# Fitting a nanobody to the helices of AriR

A helical surface that mixes acidic, basic and oily side chains poses an awkward chemical problem. A binder has to cover the nonpolar parts without stranding a charge or a hydrogen-bonding group away from water. Our example is AriR, a two-component-system connector protein from Enterobacterales, and the binder is a nanobody.

Target sequence: MDSGEDDNEKILELIGSIARKLLSQKGIARKDDLINALEFLSKSTADPRVRENSIRAIQMLSDRIH

Starting nanobody: QVQLQESGGGLVQAGGSLRLSCAASRSISRFSTLNWYRQPPGMQRELVATILSNGFTMYADSVKGRFTISRDRARNTVYLQMNSLKPEDTGVYYCNADPRRSGSTEATDYWGQGTQVTVSS

Computed backbone of the complex, before any changes:
């Protein structure tokens, strides 16, 4: 059973949770801030699932780099 | 070119507190992130705390709720307040400044020389 849609939902939920924290603290959630926060999470977490989801979230956000 | 110098390390008993400082030779407002890393004895350096250019903070799970990163832009200084210290917090603590803009042209991170923190039981 392929769970690709569940993976995308988890990635979007992660992005949303970070964006919500940025908005609550700073009133705006810029893409660069989201990417920097996700990079921190990928480097600092002990949970391999969180690490993988953070990396995939960065990839999803970076699709429109140019 | 930016130089970073850590201070405030030392020997402290478990449960105690310590405040690390990192003085920068230039304005800290130019960096996309300012970070604290630590290197426990015999282990790889690990990321502990970050403060983004907009002031947003994040922490490793192992220190969340006990450590607080902050900055004083007027003094070009980054701080790490460490409370409820445990023996596993022992290590060399490094200040790190990441150049602006994720995904930008290569720019080398700046590192301090480190300050030793030792937490005894």
């Amino acid at each position: 059973m392929d769970s690709g849609e569940d993976d995308n939902e988890k990635i979007l939920e992660l992005i949303g949770s970070i964006a919500r924290k940025l908005l609550s603290q700073k009133g705006i959630a810029r893409k660069d801030d989201l990417i920097n926060a996700l990079e921190f999470l990928s480097k600092s977490t002990a949970d391999p699932r969180v690490r993988e989801n953070s990396i995939r979230a960065i990839q999803m956000l970076s699709d429109r780099i140019h | 070119q930016v130089q970073l110098q850590e201070s405030g390390g030392g020997l402290v008993q478990a449960g105690g507190s310590l405040r690390l400082s990192c003085a920068a030779s230039r304005s800290i407002s130019r960096f996309s992130t300012l970070n604290w890393y630590r290197q426990p004895p015999g282990m790889q350096r690990e990321l502990v705390a970050t403060i983004l250019s907009n002031g947003f903070t994040m922490y490793a799970d192992s220190v969340k709720g006990r450590f607080t990163i902050s900055r004083d832009r007027a003094r070009n200084t980054v701080y790490l307040q460490m409370n409820s210290l445990k023996p596993e917090d022992t290590g060399v603590y490094y200040c790190n400044a990441d150049p602006r803009r994720s995904g930008s042209t290569e720019a080398t991170d700046y590192w301090g020389q480190g300050t030793q923190v030792t937490v005894s039981s």

Every structure and binding change here is a computational prediction, not an experimental observation. Each variant is built on, and compared with, the working design, meaning the best so far. Mutations are always in the nanobody, which is numbered sequentially rather than by an antibody scheme.

## 1. Positions 50 and 54

The starting design has no reliable placement on AriR, so its contacts are unknown. This variant changes T to Y at position 50 and N to Q at position 54, both in CDR2. The pair is predicted to destabilize the complex. The larger side chains bring no settled pose, leaving no contacts to explain the result.

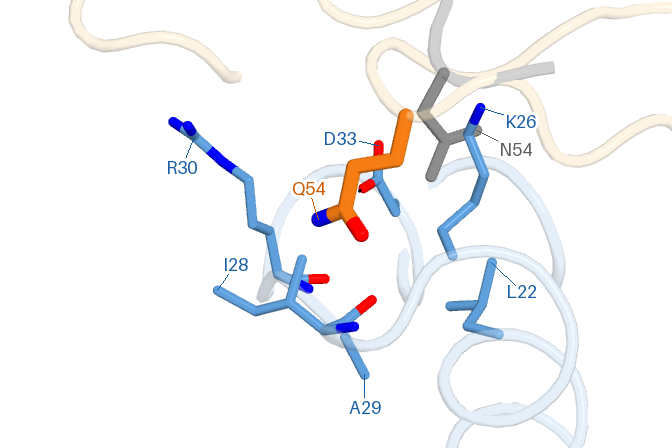
N to Q at position 54 near target K26 and D33, with the old side chain gray, the new one orange and target residues blue. The close-ups each come from a single predicted structure, whose polar contacts are dashed; the description keeps to bonds found in a majority of the models.

## 2. Position 50

Next comes T to W at position 50, whose partners are still unknown. This is predicted to destabilize the complex, and the pose stays uncertain. Neither aromatic tried here has helped, perhaps for lack of room.

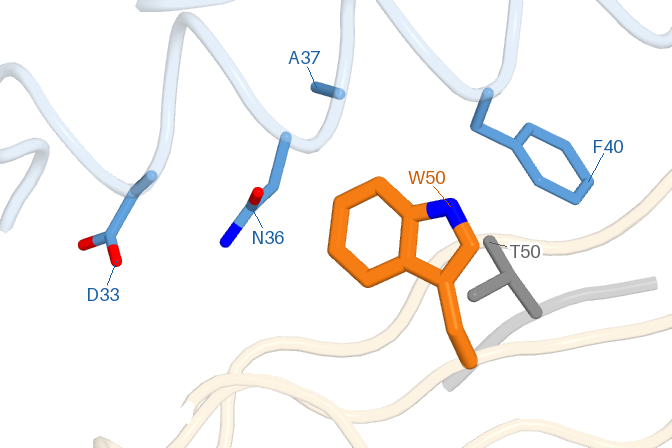
T to W at position 50, with target D33, N36, A37 and F40.

## 3. Positions 98 and 102

In CDR3 of the still unplaced nanobody, we have D to R at position 98 and S to H at position 102. Together they are predicted to stabilize the complex, and both enter the working design.

A pose emerges in which R98 forms a salt bridge with target E39, despite the like charge of target K43 nearby. H102 makes no lasting contact. Replacing an acid with a base opposite E39 plausibly helps, though neither mutation is tested alone.

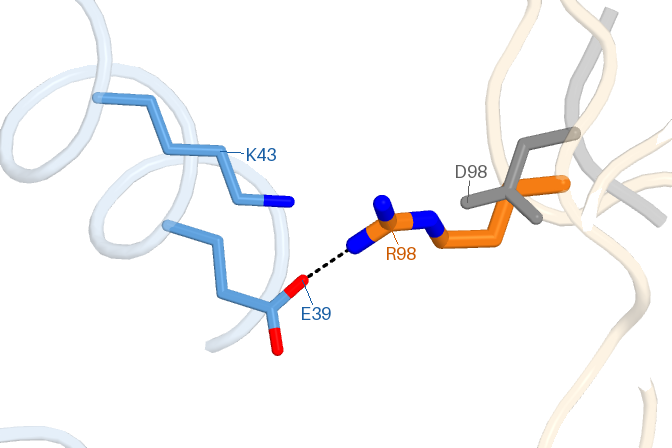
D to R at position 98, with target E39 and K43.

## 4. Position 52

L52 in CDR2 rests against target D33, N36 and A37. The mutation, L to I at position 52, is predicted to destabilize the complex, and the pose becomes unreliable. Isoleucine is just as large but branches closer to the backbone, so shape probably matters here.

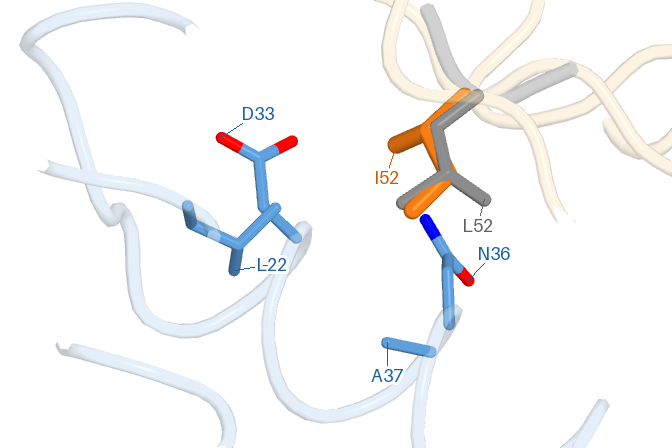
L to I at position 52, with target D33, N36 and A37.

## 5. Positions 33 and 101

T33 in CDR1 lies against target N36, while R101 in CDR3 grazes target D32. The variant makes T to H at position 33 and R to N at position 101. It is predicted to destabilize the complex severely, and no dependable pose survives. Crowding at N36 or the lost positive charge could be responsible.

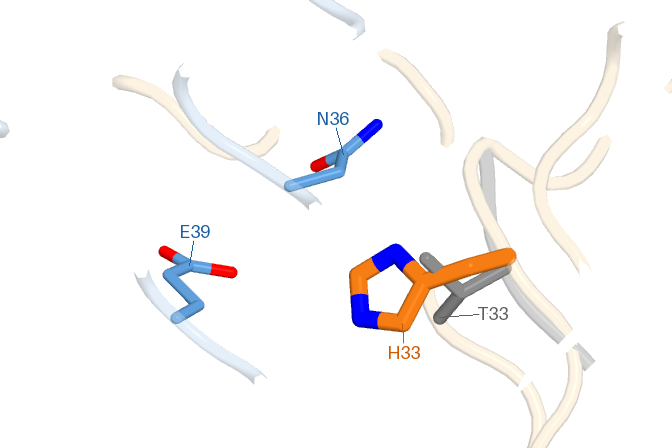
T to H at position 33, with target N36 and E39.

## 6. Positions 54 and 99

N54 nestles against target D33 and hydrogen-bonds to it, whereas P99 in CDR3 has no regular partner. Changing N to F at position 54 and P to R at position 99 is predicted to destabilize the complex.

F54 leans on target K26 and D33 but cannot make the side-chain hydrogen bond, a likely cost. R99 finds no partner. Nanobody R100 gains a hydrogen bond to N36 and a salt bridge to E39, and H102 bonds to D32, yet these additions do not compensate.

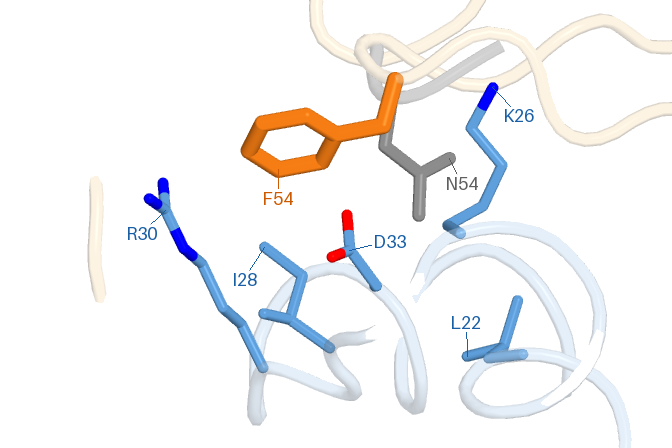
N to F at position 54, with target K26 and D33.

## 7. Position 33

This variant makes T to Q at position 33, where threonine meets target N36. The model predicts that it strongly destabilizes the complex and can no longer place the nanobody with confidence. Like histidine, glutamine may be too large for a spot that suits compact threonine.

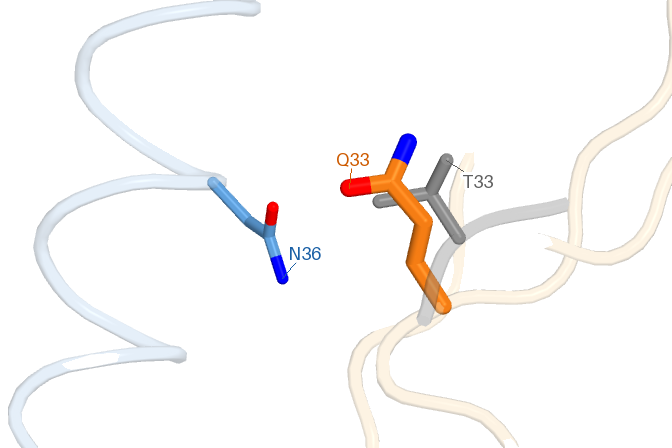
T to Q at position 33, with target N36.

## 8. Position 54

Here the mutation is N to T at position 54, replacing the hydrogen-bond partner of target D33. It is predicted to destabilize the complex, leaving the pose unresolved. Threonine can donate a hydrogen bond, but it is shorter and branched, and may not reproduce asparagine's geometry.

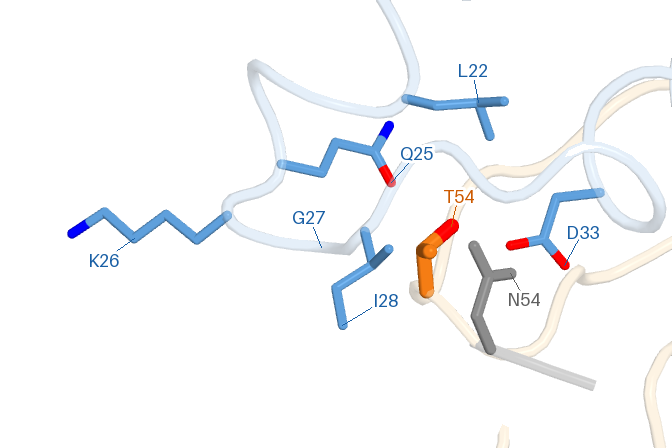
N to T at position 54, with target K26 and D33.

## 9. Position 59

Y59 in CDR2 only brushes target F40. Removing its hydroxyl, Y to F at position 59, is predicted to stabilize the complex, so F59 joins the working design. The new ring touches F40 just as lightly, and its contacts do not explain the gain.

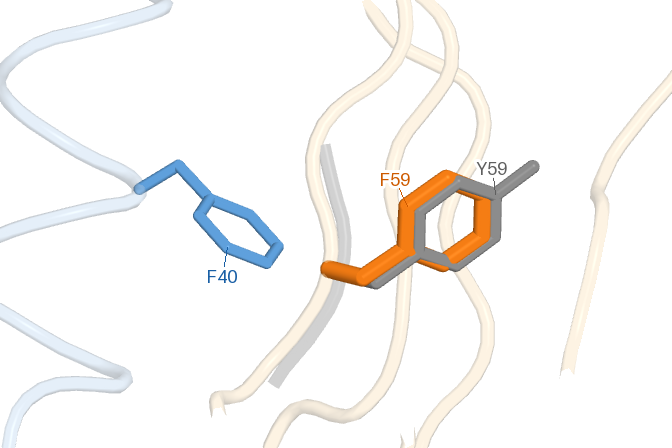
Y to F at position 59, with target F40.

## 10. Positions 32 and 56

S32 in CDR1 skims target N36, and F56 in CDR2 lies across target K21, L22 and Q25. The mutations are S to T at position 32 and F to H at position 56. The combination is predicted to destabilize the complex greatly, with no trustworthy pose.

Polar histidine may be a poor cover for L22 and the carbon chains of its neighbors, although T32 could also contribute.

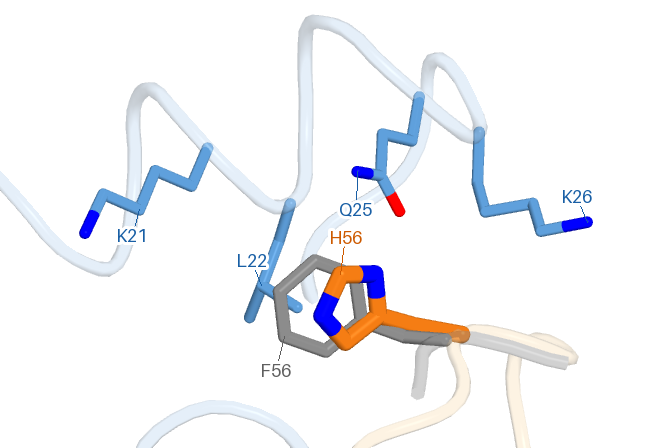
F to H at position 56, with target K21, L22, Q25 and K26.

## 11. Positions 32 and 56 again

The same residues, one skimming N36 and the other covering the L22 patch, now change S to G at position 32 and F to L at position 56. This pairing is predicted to destabilize the complex.

G32 still skims N36, and nanobody S53 gains a hydrogen bond to target D33. L56 holds L22 but loses K21 and Q25, suggesting that the patch needs breadth as well as oiliness.

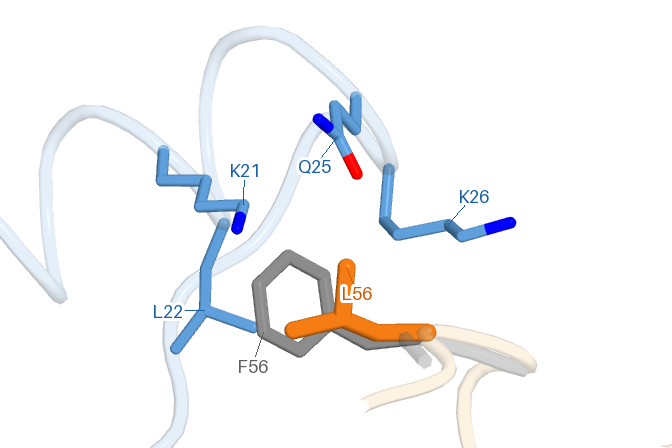
F to L at position 56, with target K21, L22 and Q25.

## 12. Positions 54 and 101

In the current working design, N54 hydrogen-bonds to target D33, and R101 bonds to target N36 and forms a salt bridge with E39. The variant has N to D at position 54 and R to W at position 101. It is predicted to destabilize the complex sharply, and the pose dissolves into uncertainty.

Either could hurt: D54 would put acid against acid, and W101 cannot form the salt bridge.

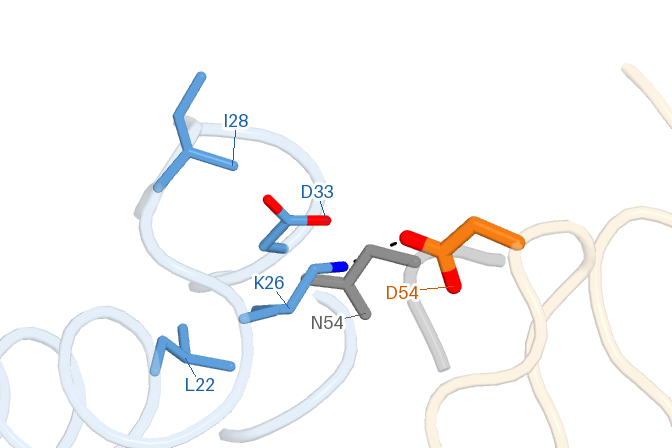
N to D at position 54, with target K26 and D33.

## 13. Positions 33 and 55

T33 sits against target N36, and G55 in CDR2 has a glancing contact with target K26. Making T to A at position 33 and G to S at position 55 is predicted to destabilize the complex by a wide margin.

A33 hardly reaches N36, while S55 remains marginal to K26. Lost packing may be the cause, or the turn may need glycine's backbone freedom.

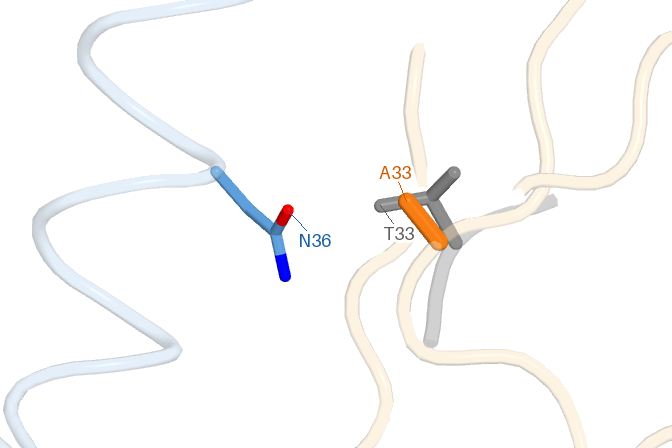
T to A at position 33, with target N36.

## 14. Position 52 again

With F59 present, L52 contacts target D33 and N36, and L to I at position 52 returns. Once more it is predicted to destabilize the complex. This time the pose holds: I52 meets N36 and A37 but leaves D33, which supports the idea that leucine's shape fits better.

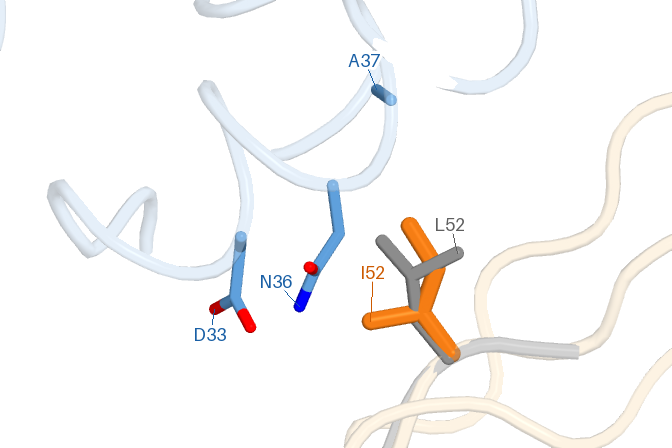
L to I at position 52, with target D33, N36 and A37.

## 15. Position 32

S to G at position 32 now appears alone, at the residue that skims target N36. The prediction is that it stabilizes the complex, and G32 is carried forward.

Its own contact stays faint, but nanobody R101 now also rests on target D32, so the benefit may be indirect. This points to L56 as the liability in variant 11.

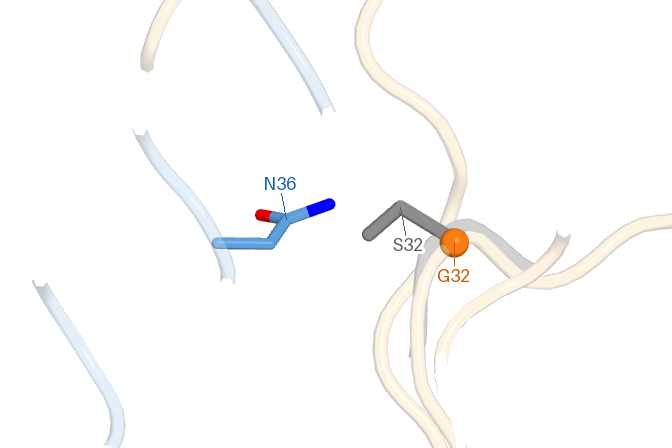
S to G at position 32, with target N36.

## 16. Positions 52 and 59

L52 lies against target D33 and N36, and F59 brushes target F40. The changes are L to Y at position 52 and F to Y at position 59. They are predicted to destabilize the complex heavily, and the placement becomes doubtful. Y59 was already the less favored residue, and a bulky ring at 52 may overfill leucine's space.

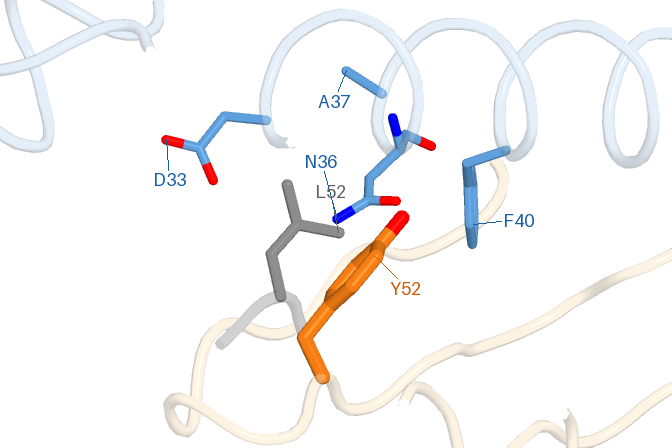
L to Y at position 52, with target D33, N36, A37 and F40.

## 17. Positions 32 and 99

G32 grazes target N36, and P99 has no consistent contact. This variant combines G to S at position 32 with P to R at position 99. It is predicted to stabilize the complex, and both are kept.

S32 grazes N36 and R99 has no partner, but CDR3's contacts shift. R101 gives up target D32, N36 and E39, while R100 settles against I35 and hydrogen-bonds to N36, and R98 presses against E39. Only R99 separates this design from variant 9, so replacing the rigid proline probably lets the loop sit better. That also implicates F54 in variant 6.

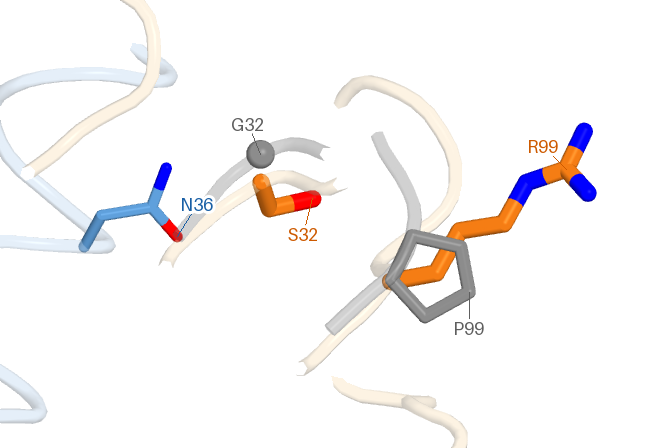
G to S at position 32 and P to R at position 99, with target N36.

## What AriR wants from a binder

Variant 17 is the best overall, differing from the start by F59, R98, R99 and H102. It is predicted to stabilize the complex greatly relative to the start, with moderate confidence in the interface.

Final nanobody: QVQLQESGGGLVQAGGSLRLSCAASRSISRFSTLNWYRQPPGMQRELVATILSNGFTMFADSVKGRFTISRDRARNTVYLQMNSLKPEDTGVYYCNARRRRHGSTEATDYWGQGTQVTVSS

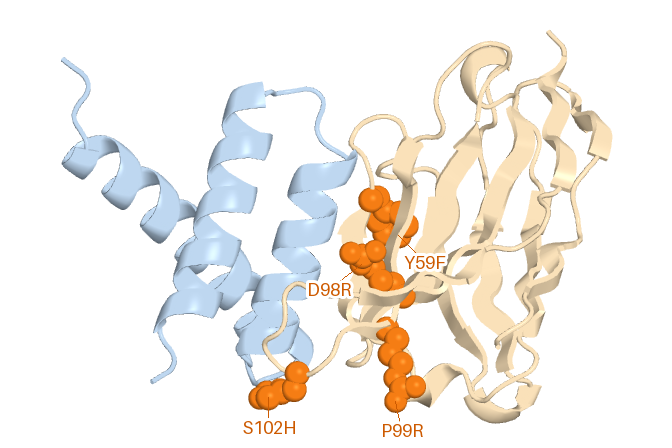
The final complex, with AriR pale blue, the nanobody pale orange and side chains that differ from the start as orange spheres.

The predictions favor nonpolar cover from CDR2: a broad ring at 56 over target K21, L22, Q25 and K26, and leucine at 52 against D33 and N36. Nanobody T50, M58 and framework L47 gather around target F40. Compact polar residues suit the spots nearby, with T33 against N36, and N54 bonding to D33 and, through a backbone hydrogen bond, to K26.

In CDR3, they favor positive charge and hydrogen bonding: R98 opposite target E39, R100 at I35 and N36, and H102 and the G103 backbone at D32. Away from firm contacts, they prefer phenylalanine to tyrosine at 59 and arginine to proline at 99.

The modelled results argue against larger side chains at 33, aromatics at 50, reshaping L52, replacing N54, and a smaller or more polar residue at 56, though several of these were tested only in pairs.